# Mutating a nanobody against an archaeal PIN domain protein

The target is a PIN domain-containing protein from a Micrarchaeota archaeon: MRKVLLDTNFLLVPYQFKVDIFTQVEELLEQAHAFIVPSGVIRELENLAKGKGKEGAAARFGIKLIRHHNPEKVESSGNVDDWILSYAKETGAIVATNDRKLRVKLKKNNVKVISLLSRSRVGVV

The starting nanobody, numbered sequentially like the target, was: QVQLQESGGGLVQAGGSLRLSCAASGSSIRDLLVGWYRQAPGKQREFVAISIEGDTIYAGSVKGRFTISRDNAKNTVYLQMNSLEPEDTAVYYCNVRVGSKSYWGQGTQVTVSA

A model of the two together, with the target as the first chain:
């Protein structure tokens, strides 16, 4: 079963861009997969959710989506981006992220990346 | 085992309205993530509306014209579609998520004539 690891900025997309990332990723992938959310990503979302602006609202919506999709939660430590790179290299997990710096590192290490391609679509980059 | 049954589709002239219903069985939809999707011929299925814990989001193409709602007592999700355009022609599917599983109805055809 292929694993798809969700980064913080990717989980803000549904509110920010009115895109159902879970359904789109499910349709993009032809084989069985499981979503994974690292504990560091959850903590980042929880911190953002305390804010009063649009980013805070996006984070609160993302937390609701996580609750209802019930992805596998994996304990992470240290810098979230560094941990994600290490985890993906070791497991072959696909990483869903919009972070340009992380995406470059992932691609250099032959990790498959899913990102927002347009205002309404996600895809493999 | 959740089962979903859409109804309320049909043929309507541009500018008209329809209300779609999605009757759920096998699980209460109270507190569940529910949504509507559509697929036009030759196109990918696209998001229309999601309702989750009192929040809603709509695709930009339907915002202001469509409204998702639910009736927990009837265990039913609705999509009110106003000011219909020919571009809204599609098979409409309701979707309910229970844990890690997504459940889909069979779809109901909506056809909007010029």
């Amino acid at each position: 079963m292929r694993k798809v690891l969700l980064d913080t900025n990717f989980l803000l997309v549904p509110y920010q861009f009115k895109v159902d990332i879970f359904t789109q990723v499910e349709e993009l992938l032809e084989q069985a997969h499981a979503f994974i959310v690292p504990s560091g990503v959850i903590r980042e979302l929880e911190n953002l959710a305390k804010g009063k602006g649009k980013e805070g609202a996006a984070a609160r919506f993302g937390i609701k989506l996580i609750r209802h999709h019930n992805p596998e939660k994996v304990e992470s430590s240290g810098n979230v981006d560094d941990w994600i790179l290490s985890y993906a290299k070791e497991t072959g997990a696909i990483v869903a992220t919009n972070d340009r710096k992380l995406r470059v590192k992932l691609k250099k290490n032959n990790v498959k990346v899913i990102s927002l391609l347009s205002r309404s679509r996600v895809g493999v980059v | 085992q959740v089962q979903l049954q859409e109804s309320g589709g049909g043929l309507v002239q541009a500018g008209g309205s329809l209300r779609l219903s999605c009757a759920a069985s096998g699980s209460s939809i109270r507190d569940l993530l529910v949504g509507w999707y559509r697929q036009a011929p030759g196109k990918q299925r696209e998001f229309v509306a999601i309702s989750i814990e009192g929040d809603t989001i709509y695709a930009g193409s339907v915002k202001g014209r469509f409204t998702i709602s639910r009736d927990n007592a009837k265990n039913t999700v609705y999509l009110q579609m106003n000011s219909l355009e020919p571009e809204d022609t599609a098979v409409y599917y309701c979707n309910v998520r229970v844990g890690s599983k997504s459940y889909w109805g069979q779809g109901t055809q909506v056809t909007v004539s010029a």

All structures and binding effects described here were computed, and none was measured.

## CDR2, CDR3 and the target's helices

Step 1 applied I52P+D55N to the starting design, which served as the template. In CDR2, I52 had rested against the target's F61, K64, L65 and H68, while D55 touched F61 and formed a salt bridge with K64. The pair was predicted to be very harmful. P52 no longer reached L65 or H68, and N55 lay against F61 and K64 without the salt bridge. Lost hydrophobic coverage, a constrained backbone or the missing charge could each have contributed.

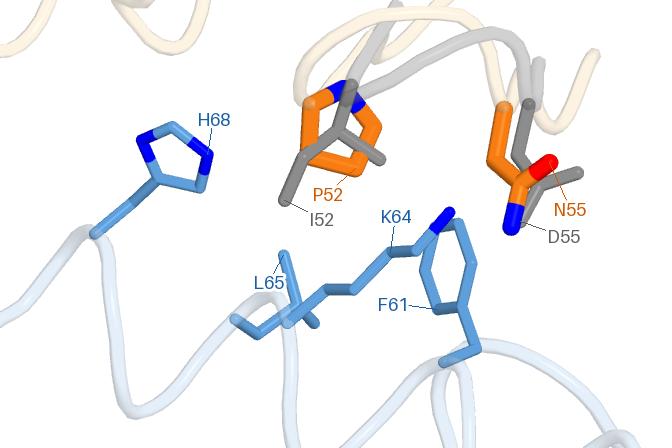
I52P+D55N beside target residues F61, K64, L65 and H68, with old side chains in gray, new ones in orange and the target in blue. These views use one predicted model apiece and draw its polar contacts as dashes; the text goes by what most predictions agree on, which may be fewer bonds.

Step 2 was R97S, in CDR3. The arginine had made a salt bridge with the target's E26, leaned on H68 and H69, and hydrogen-bonded to H69. The prediction marked this mutation as harmful. S97 had only a backbone hydrogen bond with H68, and the binder's E53 lost its hold on that histidine. Serine probably lacked both the reach and the charge to engage E26.

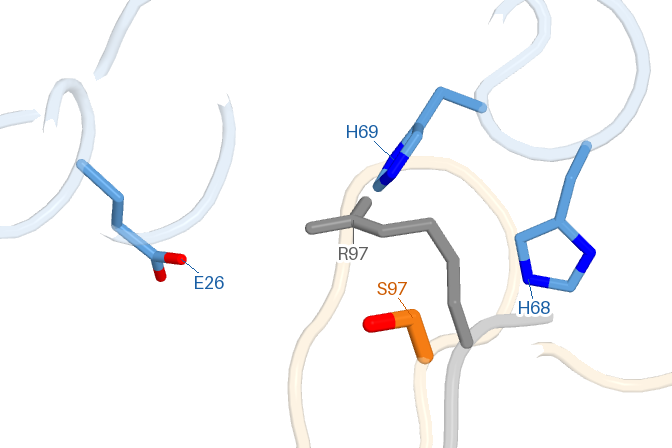
R97S with target residues E26, H68 and H69.

In step 3, I50P replaced a CDR2 isoleucine that had sat against the target's D20. It was predicted to be severely harmful. No reliable binding pose emerged, perhaps because proline, which has no backbone NH, disturbed the strand leading into the loop.

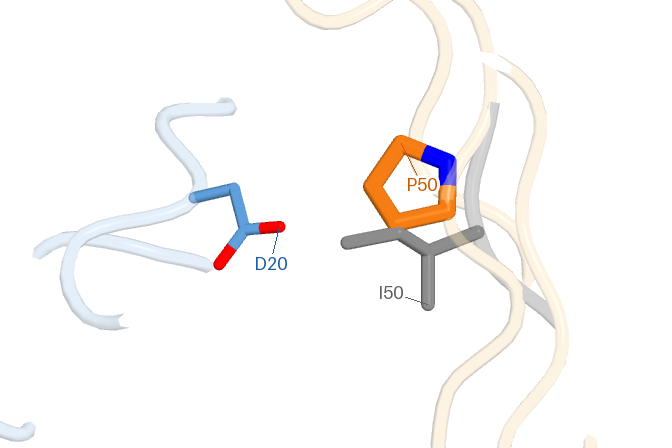
I50P laid onto the template's pose, near target residue D20.

Step 4, R97H, returned to the arginine that linked the target's E26, H68 and H69. Histidine was also predicted to be harmful. It kept contact with H69 but formed neither the hydrogen bond nor the salt bridge. Being shorter and mostly uncharged, it was probably a poor partner for glutamate.

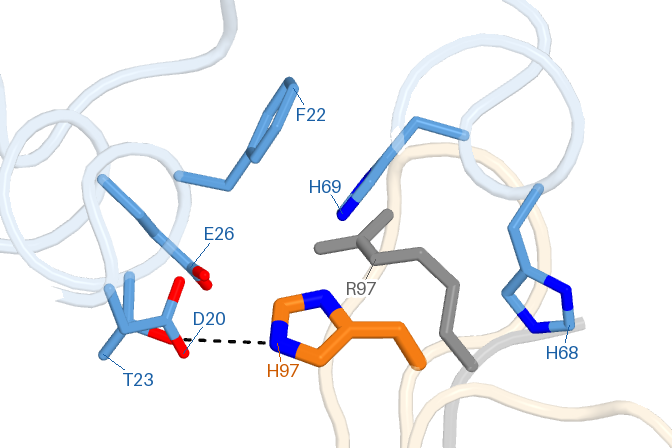
R97H among target residues including E26, H68 and H69.

## CDR2 around K18 and F61

Step 5 introduced I57T where the binder's isoleucine had touched the target's K18 and F61. The computed effect was very harmful, and the complex had no dependable pose. Threonine is branched like isoleucine but smaller and more polar, which likely suited neither the phenyl ring nor the hydrocarbon stem of the lysine.

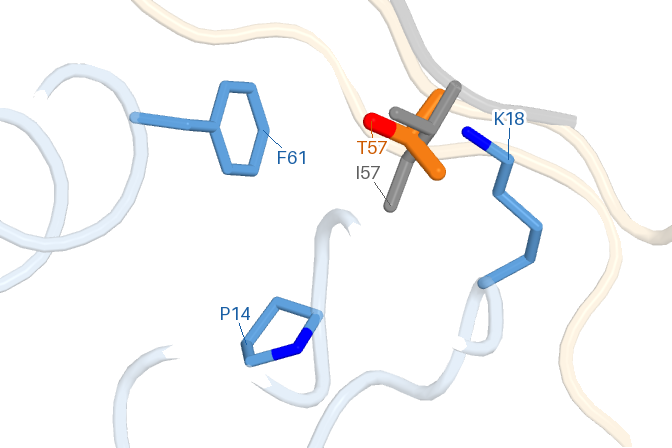
I57T near target residues P14, K18 and F61.

With I52S, step 6 changed only the residue covering the target's F61, K64, L65 and H68. This was predicted to be highly harmful. The binder could not be placed with confidence, suggesting that a small hydroxyl group could not stand in for hydrocarbon on this patch.

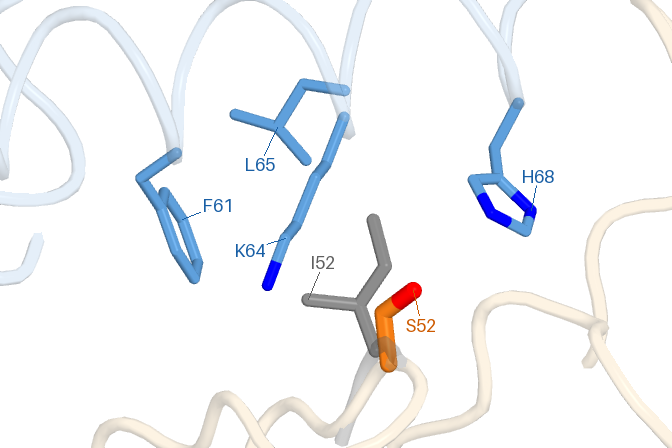
I52S superimposed on the template's pose, with target residues F61, K64, L65 and H68.

Step 7 tried I57Y, again at the contact with the target's K18 and F61. Tyrosine, too, was predicted to be very harmful. Without a trustworthy pose the cause remained uncertain, but the rigid ring may have been too bulky or its hydroxyl too polar.

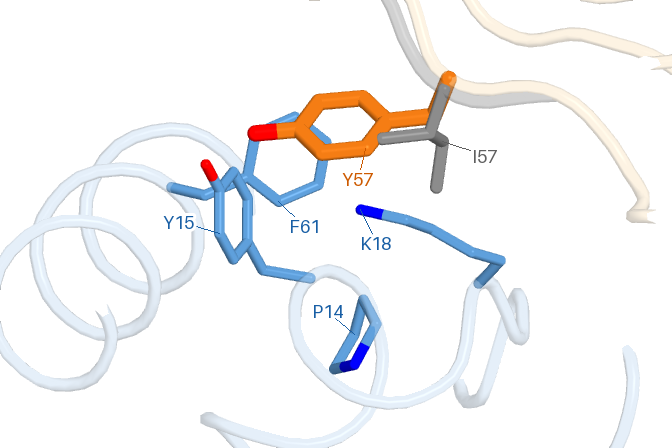
I57Y overlaid on the template's pose, near target residues P14, Y15, K18 and F61.

## CDR1 and H68

Step 8, L33Y, enlarged a CDR1 residue that had lain against the target's H68. The predicted effect was harmful. Y33 touched L65 and H69 instead, and the binder's framework residues Y37 and W104 stopped packing against the target's T23. The larger ring may have nudged the nanobody out of its seat.

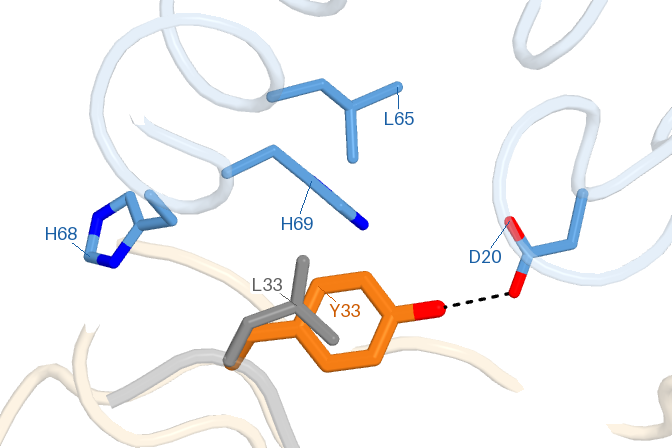
L33Y with target residues D20, L65, H68 and H69.

Step 9 was D31I, at a CDR1 position that had formed a backbone hydrogen bond with the target's H68. It was computed to be harmful, and I31 made no lasting contact with the target. Since the original bond involved backbone, the side chain may have mattered indirectly, by shaping the loop.

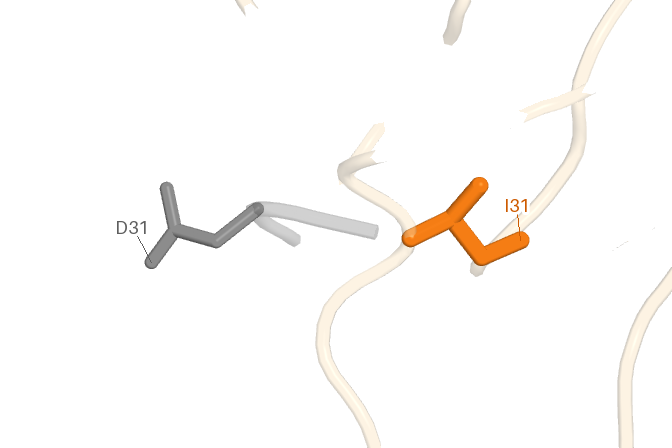
D31I with the old binder laid onto the new pose and no target residue close enough to draw.

## The CDR2 contacts and their neighbors

In step 10, I52Q put an amide where isoleucine had met the target's F61, K64, L65 and H68. The prediction was strongly harmful, with no credible pose. Glutamine is larger than serine yet fared similarly, so polarity looked like a problem here regardless of length.

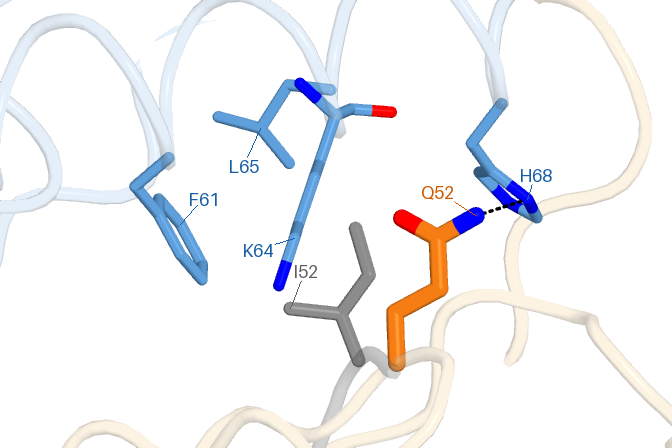
I52Q beside target residues F61, K64, L65 and H68.

Step 11 combined I50N+R97P, altering the binder's contact with D20 and its contacts with E26, H68 and H69. Together they were predicted to be harmful. N50 only grazed the target's F61, and P97 retained just a touch on H69. The missing salt bridge fitted the earlier results at position 97, although the two mutations' effects could not be separated.

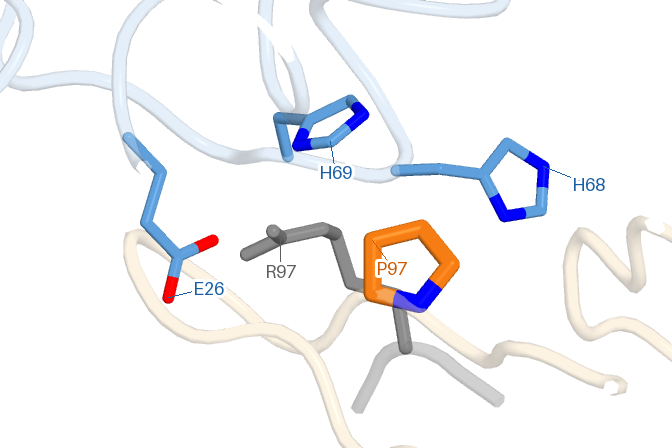
R97P, part of I50N+R97P, with target residues E26, H68 and H69.

Step 12, I50V, trimmed one carbon from the side chain next to the target's D20. Even this was predicted to be harmful. V50 merely brushed F61, and the binder's Y37 no longer packed against the target's T23. Isoleucine's extra bulk may have helped fill the space between the proteins.

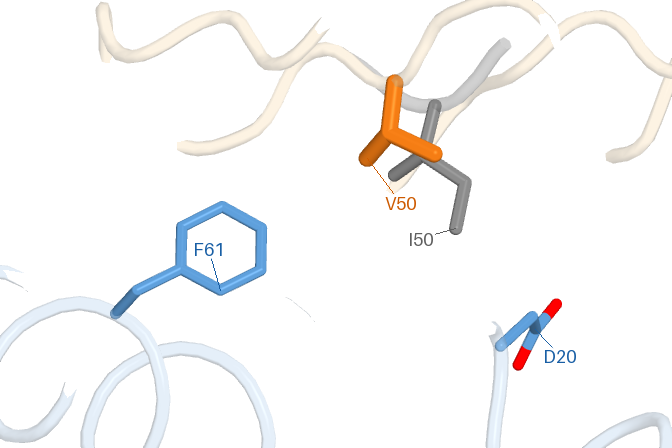
I50V near target residues D20 and F61.

Step 13 made the mutation L33S at the leucine adjoining the target's H68. Serine was predicted to be harmful and hardly reached the histidine. Taken with the tyrosine result, this suggested that position 33 preferred a medium-sized nonpolar side chain.

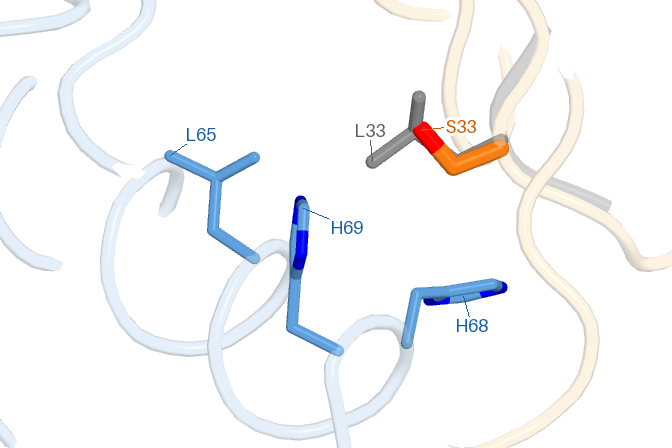
L33S with target residues L65, H68 and H69.

Step 14 paired I52L+G99N. I52 had covered the target's F61, K64, L65 and H68, while G99 in CDR3 only skimmed H68, H69 and N70. The combination came out as harmful in the prediction. L52 kept the same partners, N99 stayed marginal, and the binder's I50 shifted from D20 to F61. These contacts did not clearly explain the result, and either mutation could have been responsible.

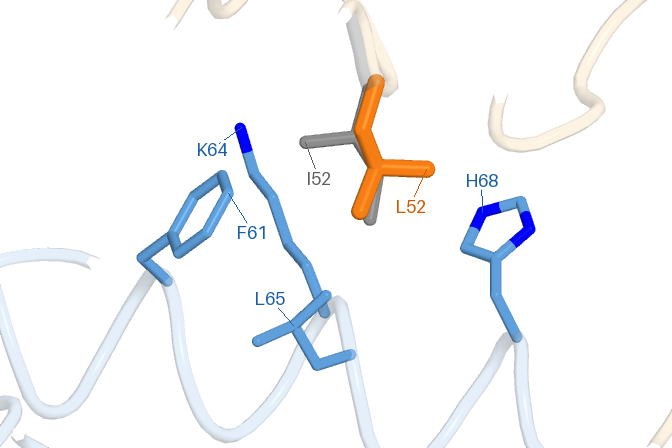
I52L, part of I52L+G99N, beside target residues F61, K64, L65 and H68.

## CDR3 beside H68 and H69

Step 15, G99Y, added a large ring at the glycine lying loosely beside the target's H68, H69 and N70. It was predicted to be harmless, with no real gain, so the template stayed as it was. Y99 scarcely touched H68 and H69, implying room at this edge but little to grip.

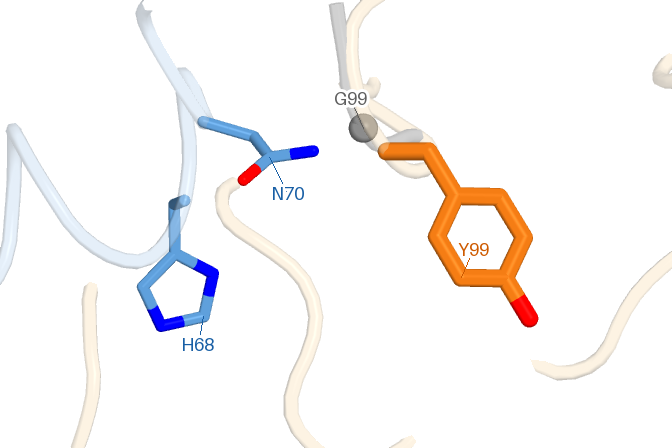
G99Y near target residues H68 and N70.

Step 16 was S100G, at a CDR3 serine in faint contact with the target's H69. This mutation was predicted to be helpful, and the variant became the template. G100 lay lightly against H68, H69 and N70. Such weak contacts explained little, though glycine's backbone freedom may have let the loop settle more comfortably.

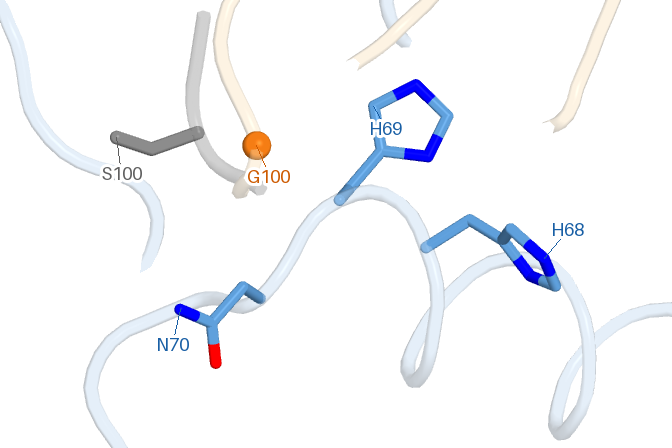
S100G with target residues H68, H69 and N70.

Step 17 added E53N+R97H to that template. In CDR2, E53 had formed a salt bridge with the target's R67, a backbone hydrogen bond with K64 and a hydrogen bond with H68, packing against the latter two as well. R97 had engaged E26 and H69. The pair was predicted to be very harmful. N53 barely reached H68, and H97 only rested on H69. R97H alone had cost less on the earlier template, so losing the glutamate probably added to the damage.

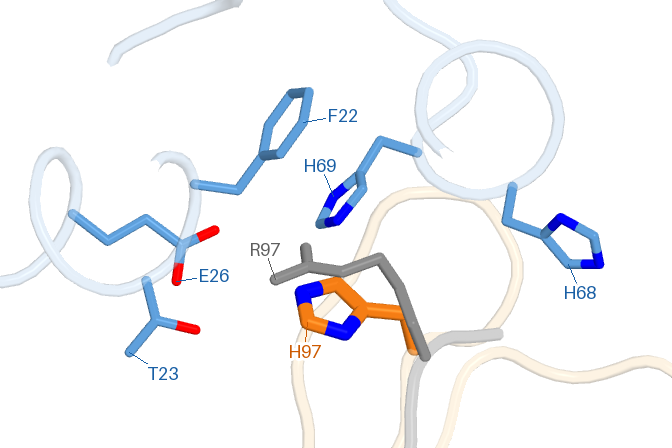
R97H, part of E53N+R97H, among target residues including E26 and H69.

## The nonpolar side chains of CDR2

Step 18, I57L, moved the branch point of the side chain touching the target's K18 and F61. Leucine was predicted to be helpful and joined S100G in the template. L57 kept those partners and also reached Y15, while the binder's I50 traded D20 for F61. Unlike threonine or tyrosine, leucine preserved the size and nonpolar character of isoleucine, and its shape probably fitted better.

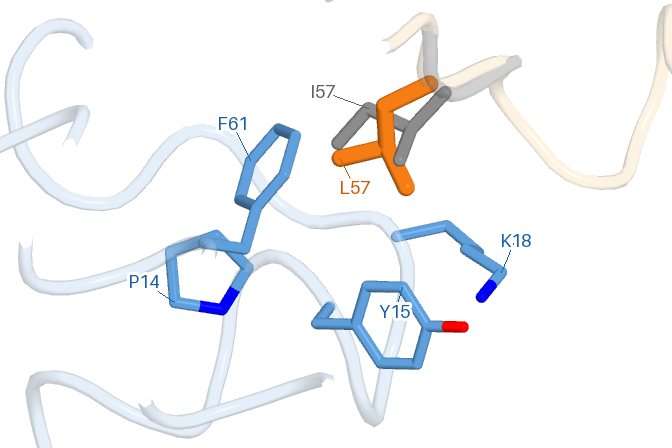
I57L with target residues P14, Y15, K18 and F61.

Step 19 brought in I52V+S102G. I52 had still covered the target's F61, K64, L65 and H68, whereas S102 in CDR3 had no persistent partner. The prediction found the pair helpful, and both were kept. V52 held F61, K64 and H68, the binder's L33 took over L65, and G102 remained out of steady contact. Valine shares isoleucine's nonpolar branching near the backbone, which may suit this site, but neither mutation was tested alone.

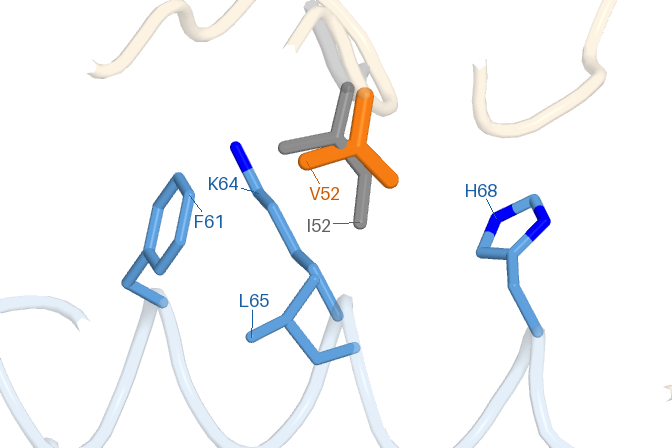
I52V, part of I52V+S102G, beside target residues F61, K64, L65 and H68.

## What this target wants

The best design carried I52V+I57L+S100G+S102G. It was predicted to be far better than the start, with a confidently modelled interface.

Its sequence was: QVQLQESGGGLVQAGGSLRLSCAASGSSIRDLLVGWYRQAPGKQREFVAISVEGDTLYAGSVKGRFTISRDNAKNTVYLQMNSLEPEDTAVYYCNVRVGGKGYWGQGTQVTVSA

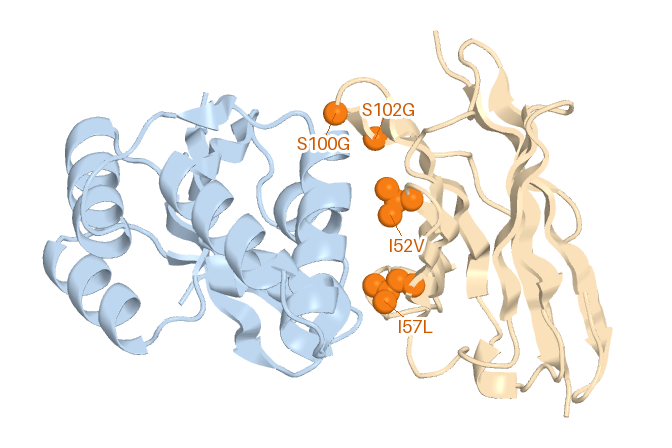
The final complex, with the target in pale blue, the binder in pale orange and the mutated side chains as orange spheres.

The predictions favored aliphatic side chains of moderate size across the target's Y15, K18, F61, K64, L65 and H68: leucine at binder positions 33 and 57, and isoleucine or valine at 52. Isoleucine was also preferred at 50, beside the target's D20.

Around these, they favored keeping complementary charges, with the binder's R97 facing E26, E53 facing R67 and D55 facing K64. The evidence was firmest for R97, as the other two were changed only in pairs. In CDR1, D31 was preferred to isoleucine. In CDR3, glycine was favored at 100 and at least compatible at 102, while 99 tolerated tyrosine.

The framework also contributed in the final model, although it was never varied. Y37 and F47 lay over the target's D20, Y37 and W104 met T23, Q44 and R45 hydrogen-bonded to R121, and R45 paired with E27.

The predictions argued against polar replacements at binder positions 33, 52 and 57, tyrosine at 33 or 57, proline or a shorter side chain at 50, and giving up the arginine at 97.